# Shaping a minibinder against a Verrucomicrobiota LTD domain-containing protein

The target, an LTD domain-containing protein from Verrucomicrobiota (possibly a single domain of it): MRPEQKHGIFSPWQFITILLVLSATGLIMNPDLLTYYAGKPDLLITEFLAENKTQLTDADGDFSDWIEIYNASEKTLSLAGWHLTDDFKNFRKWTFPHAQIGPGEFLLVWASGKNRTNWVDDLHTNFKLSTDGEYLALIKPNGRIAAHEYLPKYPKQKPDVSFGLNEEHFQEHRWLSKEPLRDYSFFGSPTPQSHNKGGSVTHKGLKQGNTAE

The starting minibinder, 74 residues long: MKIELTEEEKELLREGADELTVDLGKAGDVSVSLTYNRKEGTFEVTLSKEPSEDTMIEILKNVKYIIFQILYVL

At the start, the binder leans mostly on its second helix. Binder Lys61 rests against target Phe88 and Phe91, while binder Tyr65, Phe68, Gln69 and Tyr72 gather around target Leu151 and Pro152. Salt bridges join binder Asp54 to target Arg144 and binder Lys64 to target Glu149.

Every structure and every effect on binding here is computed, not measured. Each round mutates the current lead, the best binder so far, and is judged against it.

## Round 1: p.Ile57Leu/p.Tyr65Val

In the p.Ile57Leu/p.Tyr65Val variant, predicted recognition of the target is poorer than in the starting design. Binder Ile57 only grazes target Arg144 and Ile145, whereas binder Tyr65 lies against target Phe88, Leu151 and Pro152. Valine may be too short to span that patch, but the variant cannot be placed reliably, and either mutation could be responsible.

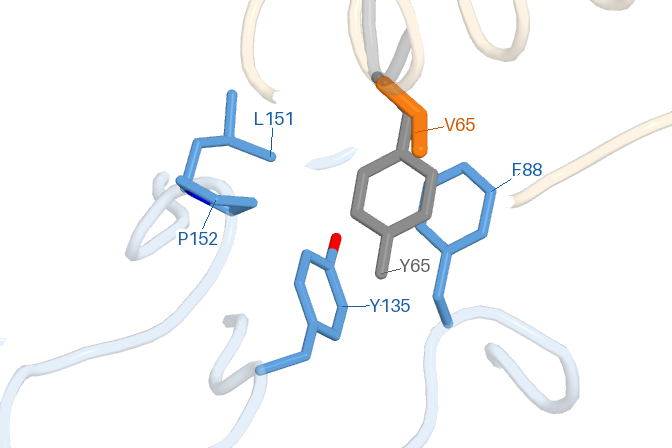
Binder p.Tyr65Val laid onto the earlier pose, with the old side chain gray, the new one orange, and target Phe88, Tyr135, Leu151 and Pro152 blue. In every panel, a dashed line is a polar contact in that particular model; some don't hold up in repeat predictions, and the text doesn't count them.

## Round 2: p.Phe43His

The p.Phe43His mutation has essentially no effect on predicted binding. In the binder's third strand, Phe43 brushes target Leu19, Leu20 and Leu22. With histidine, the binder shifts, forms backbone hydrogen bonds to target Thr17 and Leu19, and sets its Lys64 against target Trp175. These new contacts bring no clear advantage, so Phe43 stays.

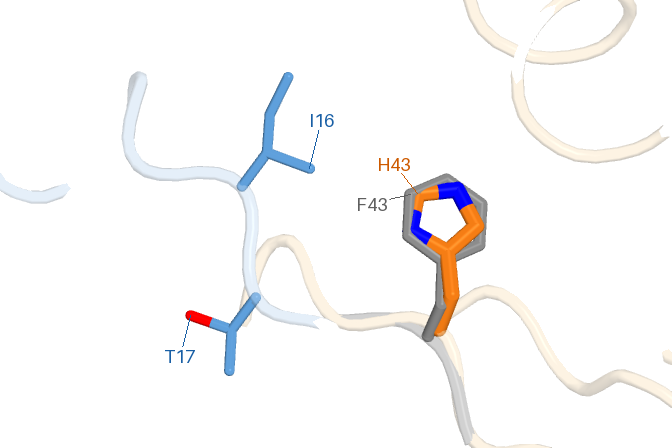
Binder p.Phe43His beside target Ile16 and Thr17, with the old binder laid onto the new pose.

## Round 3: p.Thr55Glu/p.Lys61Phe

For p.Thr55Glu/p.Lys61Phe, the computed binding verdict is unfavorable. Binder Thr55 has no lasting target contact, while binder Lys61 lies against target Phe88 and Phe91. A flexible, positively charged lysine may suit those rings better than another ring does. With two mutations and no dependable structure, that remains a guess, and neither is kept.

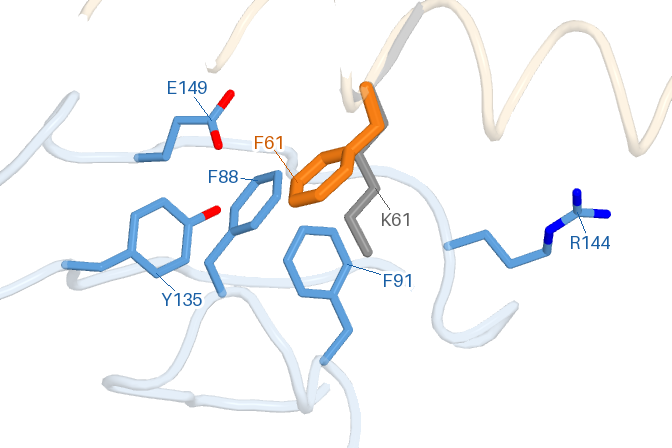
Binder p.Lys61Phe laid onto the earlier pose, near target Phe88, Phe91 and Tyr135.

## Round 4: p.Gln69Tyr

The p.Gln69Tyr variant is predicted to bind about as strongly as the current lead. Both side chains meet target Pro152 from the second helix. As the pose adjusts, binder Val73 picks up that proline and binder Tyr72 loses it, which looks like an even trade. Gln69 stays.

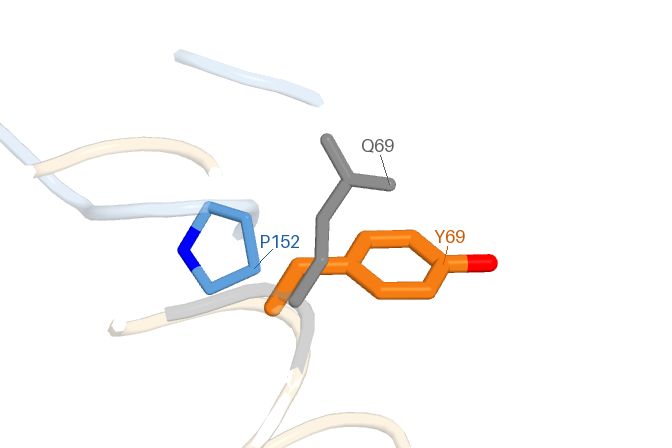
Binder p.Gln69Tyr beside target Pro152, shown in the new pose.

## Round 5: p.Phe68His

Relative to the current lead, p.Phe68His is predicted to favor complex formation. Histidine retains phenylalanine's contact with target Leu151 and also reaches target Leu176. The binder resettles, and its Lys64 now touches target Trp175 and hydrogen-bonds to that residue's backbone. A smaller, more polar ring may fit better beside this exposed backbone. The variant becomes the current lead.

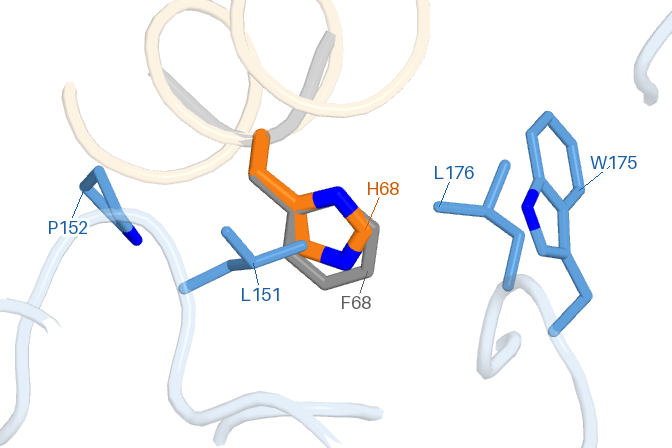
Binder p.Phe68His in the new pose, with target Leu151, Pro152, Trp175 and Leu176.

## Round 6: p.Asn62Tyr/p.Leu71Pro

With p.Asn62Tyr/p.Leu71Pro, predicted affinity improves. Binder Asn62 hardly reaches target Phe88, but the larger tyrosine settles against it. Farther along the helix, binder Leu71 contacts target Trp13 and Ile16, whereas proline meets target Pro180 in a shifted pose. Added aromatic packing could help, as could proline reshaping the end of the helix. Their effects cannot be separated, and both carry forward.

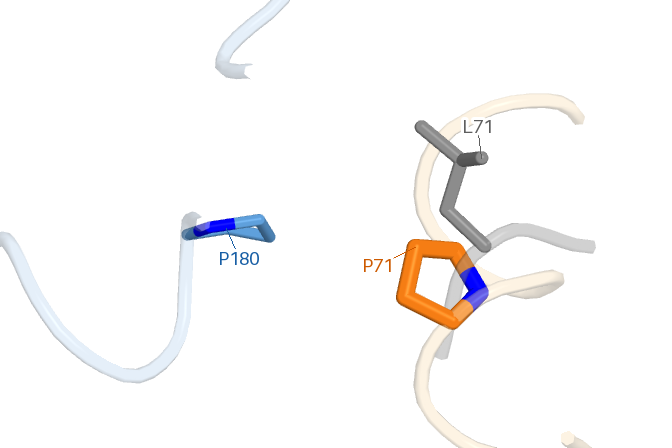
Binder p.Leu71Pro in the new pose, next to target Pro180.

## Round 7: p.Glu19Asp/p.Lys64Arg

In the p.Glu19Asp/p.Lys64Arg variant, modelled recognition is poorer than in the current lead. Binder position 19, in the first strand, makes no consistent target contact either way. Arginine at 64 preserves the salt bridge to target Glu149 and the contact with target Leu151, but exchanges target Trp175 for packing and a hydrogen bond with target Tyr36. Binder Ile57 also gains target Leu33. The bulkier arginine may draw the helix into a less suitable position, though Asp19 could contribute. Both are dropped.

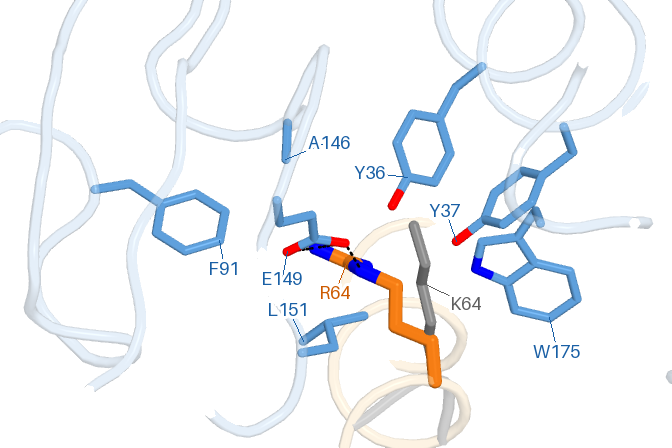
Binder p.Lys64Arg among target Tyr36, Glu149, Leu151 and Trp175.

## Round 8: p.Phe43Leu/p.His68Arg

The p.Phe43Leu/p.His68Arg pair weakens predicted binding. Binder Leu43 rests on target Ile16, where phenylalanine only skimmed target Leu19 and Leu20. Binder Arg68 holds on to target Leu151 and hydrogen-bonds to the backbone of target Trp175, but gives up target Leu176. Histidine's compact ring may fit better between the two leucines, although neither mutation is tested alone. The lead is unchanged.

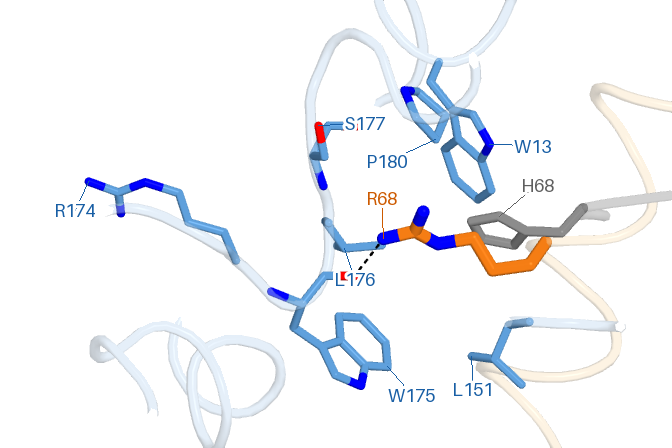
Binder p.His68Arg with target Leu151, Trp175 and Leu176.

## Round 9: p.Gly41Tyr/p.Tyr65Met

For p.Gly41Tyr/p.Tyr65Met, the predicted binding verdict is favorable. Gly41, in the binder's third strand, has no regular partner, while tyrosine reaches target Leu176 and Lys178. Binder Met65 keeps the old contacts with target Phe88, Leu151 and Pro152 and adds target Tyr135, perhaps because its flexible chain follows the surface better than a rigid ring.

In the shifted pose, binder His68 gains a hydrogen bond to the backbone of target Trp175, and binder Leu60 leaves target Tyr37. Either mutation could supply the benefit, and both join the current lead.

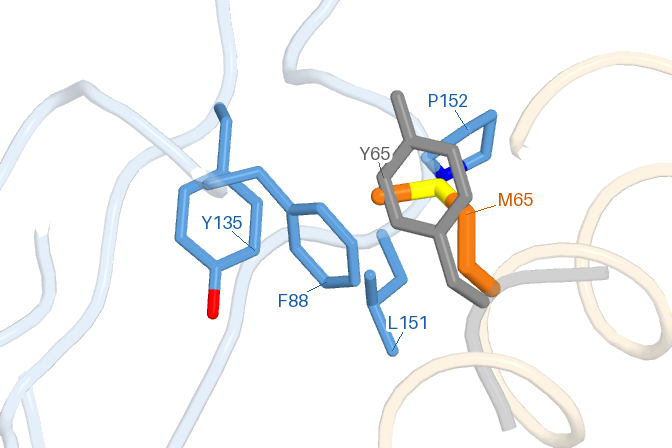
Binder p.Tyr65Met with target Phe88, Tyr135, Leu151 and Pro152.

## Round 10: p.Leu47Met/p.Met65Tyr

The p.Leu47Met/p.Met65Tyr variant is expected to bind less strongly than the current lead. Binder position 47, in the third strand, has no stable target contact before or after. Restoring Tyr65 forfeits target Tyr135, while binder Leu60 returns to target Tyr37. This reversal supports a role for methionine at 65, though Met47 might act through the binder's fold. Neither is kept.

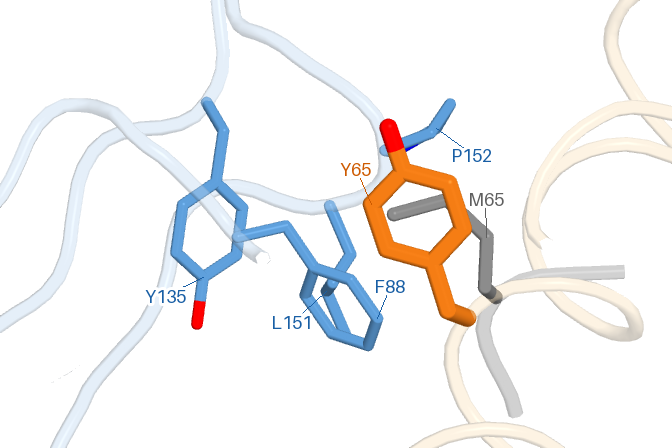
Binder p.Met65Tyr with target Phe88, Tyr135, Leu151 and Pro152.

## Round 11: p.Val63Asp

Relative to the current lead, p.Val63Asp is predicted to strongly disfavor complex formation. Binder Val63 makes only glancing contact with target Ile18, too little to explain the loss, and the variant has no trustworthy bound structure. Aspartate is charged and a poor helix former, so it may disturb the helix that carries the interface. Valine stays.

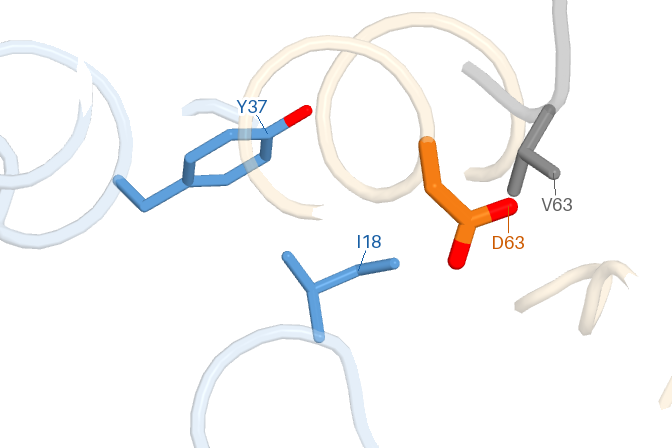
Binder p.Val63Asp laid onto the earlier pose, near target Ile18 and Tyr37.

## Round 12: p.Glu44Gln

With p.Glu44Gln, predicted affinity worsens. Glu44, in the binder's third strand, lightly touches target Ile16. Glutamine instead grazes target Ile28 and Met29, and binder Leu60 regains target Tyr37 as the pose moves. These contacts do not explain why removing the charge hurts. Glutamate is retained.

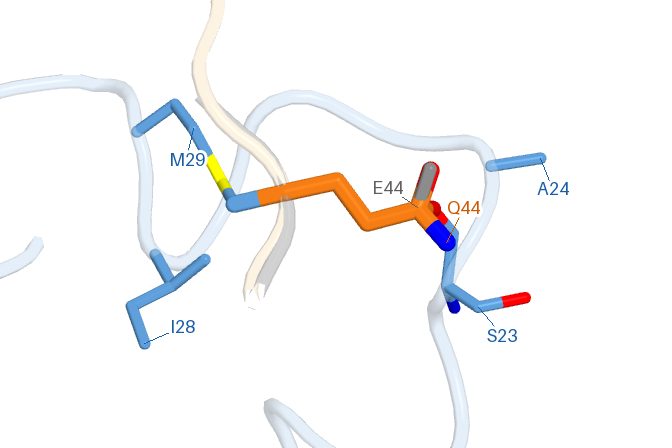
Binder p.Glu44Gln in the new pose, near target Ile28 and Met29.

## Round 13: p.Ile57Glu/p.Met65Ile

In the p.Ile57Glu/p.Met65Ile variant, predicted recognition is far poorer than in the current lead. Binder Glu57 still touches target Ile145 but replaces packing against target Arg144 with a salt bridge. Binder Ile65 retains target Phe88, Leu151 and Pro152 but misses Tyr135. The salt bridge may not repay the cost of partly burying a charge, and branched isoleucine may lack methionine's reach. Both are discarded.

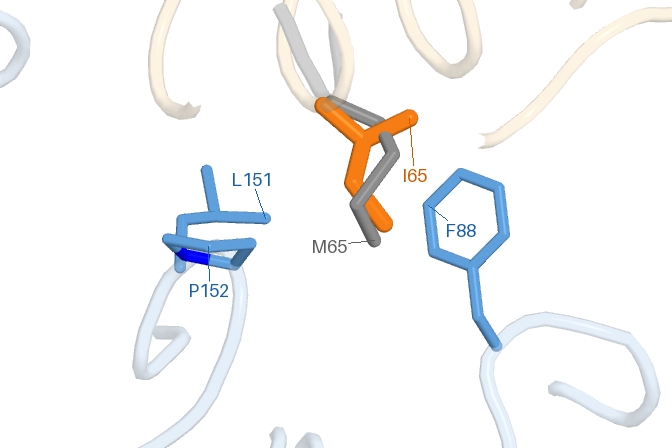
Binder p.Met65Ile in the new pose, with target Phe88, Leu151 and Pro152.

## Round 14: p.Lys49Phe/p.Glu50Gln

The p.Lys49Phe/p.Glu50Gln pair greatly weakens predicted binding. Both original residues sit in a binder loop without persistent target contacts, and the variant cannot be positioned with confidence. The contacts offer no explanation, and the lead stands.

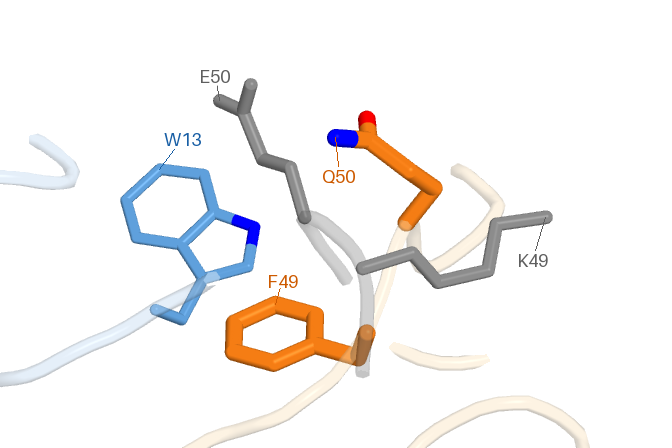
Binder p.Lys49Phe/p.Glu50Gln laid onto the earlier pose, with target Trp13.

## Round 15: p.Lys61His

For p.Lys61His, the computed binding verdict is strongly unfavorable. The pose shifts, yet histidine, like lysine, contacts target Phe88 and Phe91 and hydrogen-bonds to the Phe88 backbone. The difference may lie in lysine's length or its positive charge, which can attract aromatic faces and which histidine mostly lacks. That reading also fits the phenylalanine in round 3. Lys61 stays.

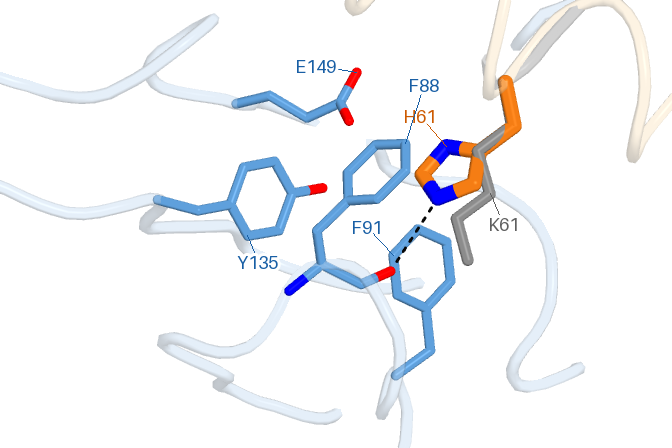
Binder p.Lys61His in the new pose, with target Phe88, Phe91, Tyr135 and Glu149.

## The best design

The best design comes from round 9 and carries p.Gly41Tyr/p.Asn62Tyr/p.Tyr65Met/p.Phe68His/p.Leu71Pro. It is predicted to bind far better than the starting design, with a confidently modelled interface.

Its sequence: MKIELTEEEKELLREGADELTVDLGKAGDVSVSLTYNRKEYTFEVTLSKEPSEDTMIEILKYVKMIIHQIPYVL

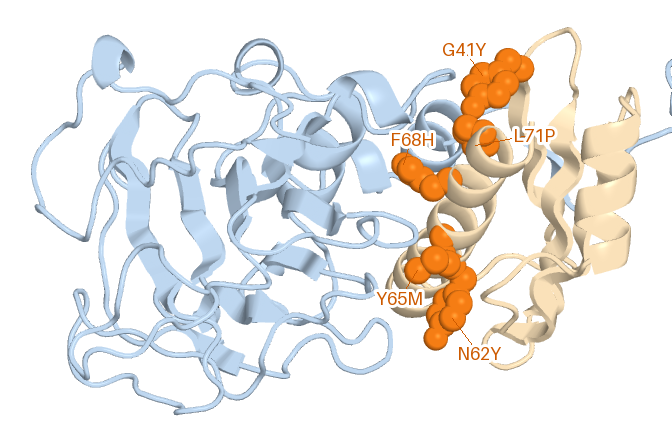
The whole final complex, with the target pale blue, the binder pale orange and side chains that differ from the start as orange spheres.

## What this target wants

The predictions favor a helix that combines nonpolar packing with two lysines: binder Lys61 against target Phe88 and Phe91, and binder Lys64 paired with target Glu149. They favor a flexible hydrophobic side chain at binder position 65, where only methionine is seen to reach target Tyr135. At binder position 68 they favor histidine, a compact polar ring that meets target Leu151, Leu176 and the Trp175 backbone. This is the only gain traced to a single mutation.

Around that core, the favored design sets binder Ile57 on target Arg144 and Ile145, binder Tyr62 on target Phe88, binder Pro71 on target Pro180, and binder Tyr41 on target Leu176 and Lys178. Their individual contributions remain unresolved.

In the binder, the predictions argue against histidine at 61, aspartate at 63 and glutamine at 44. Paired mutations also cast doubt on phenylalanine at 61, arginine at 64 or 68, valine or isoleucine at 65, glutamate at 57, and removing the loop charges at 49 and 50. A new hydrogen bond or salt bridge does not guarantee better predicted binding, and residues with little target contact are not automatically safe to change.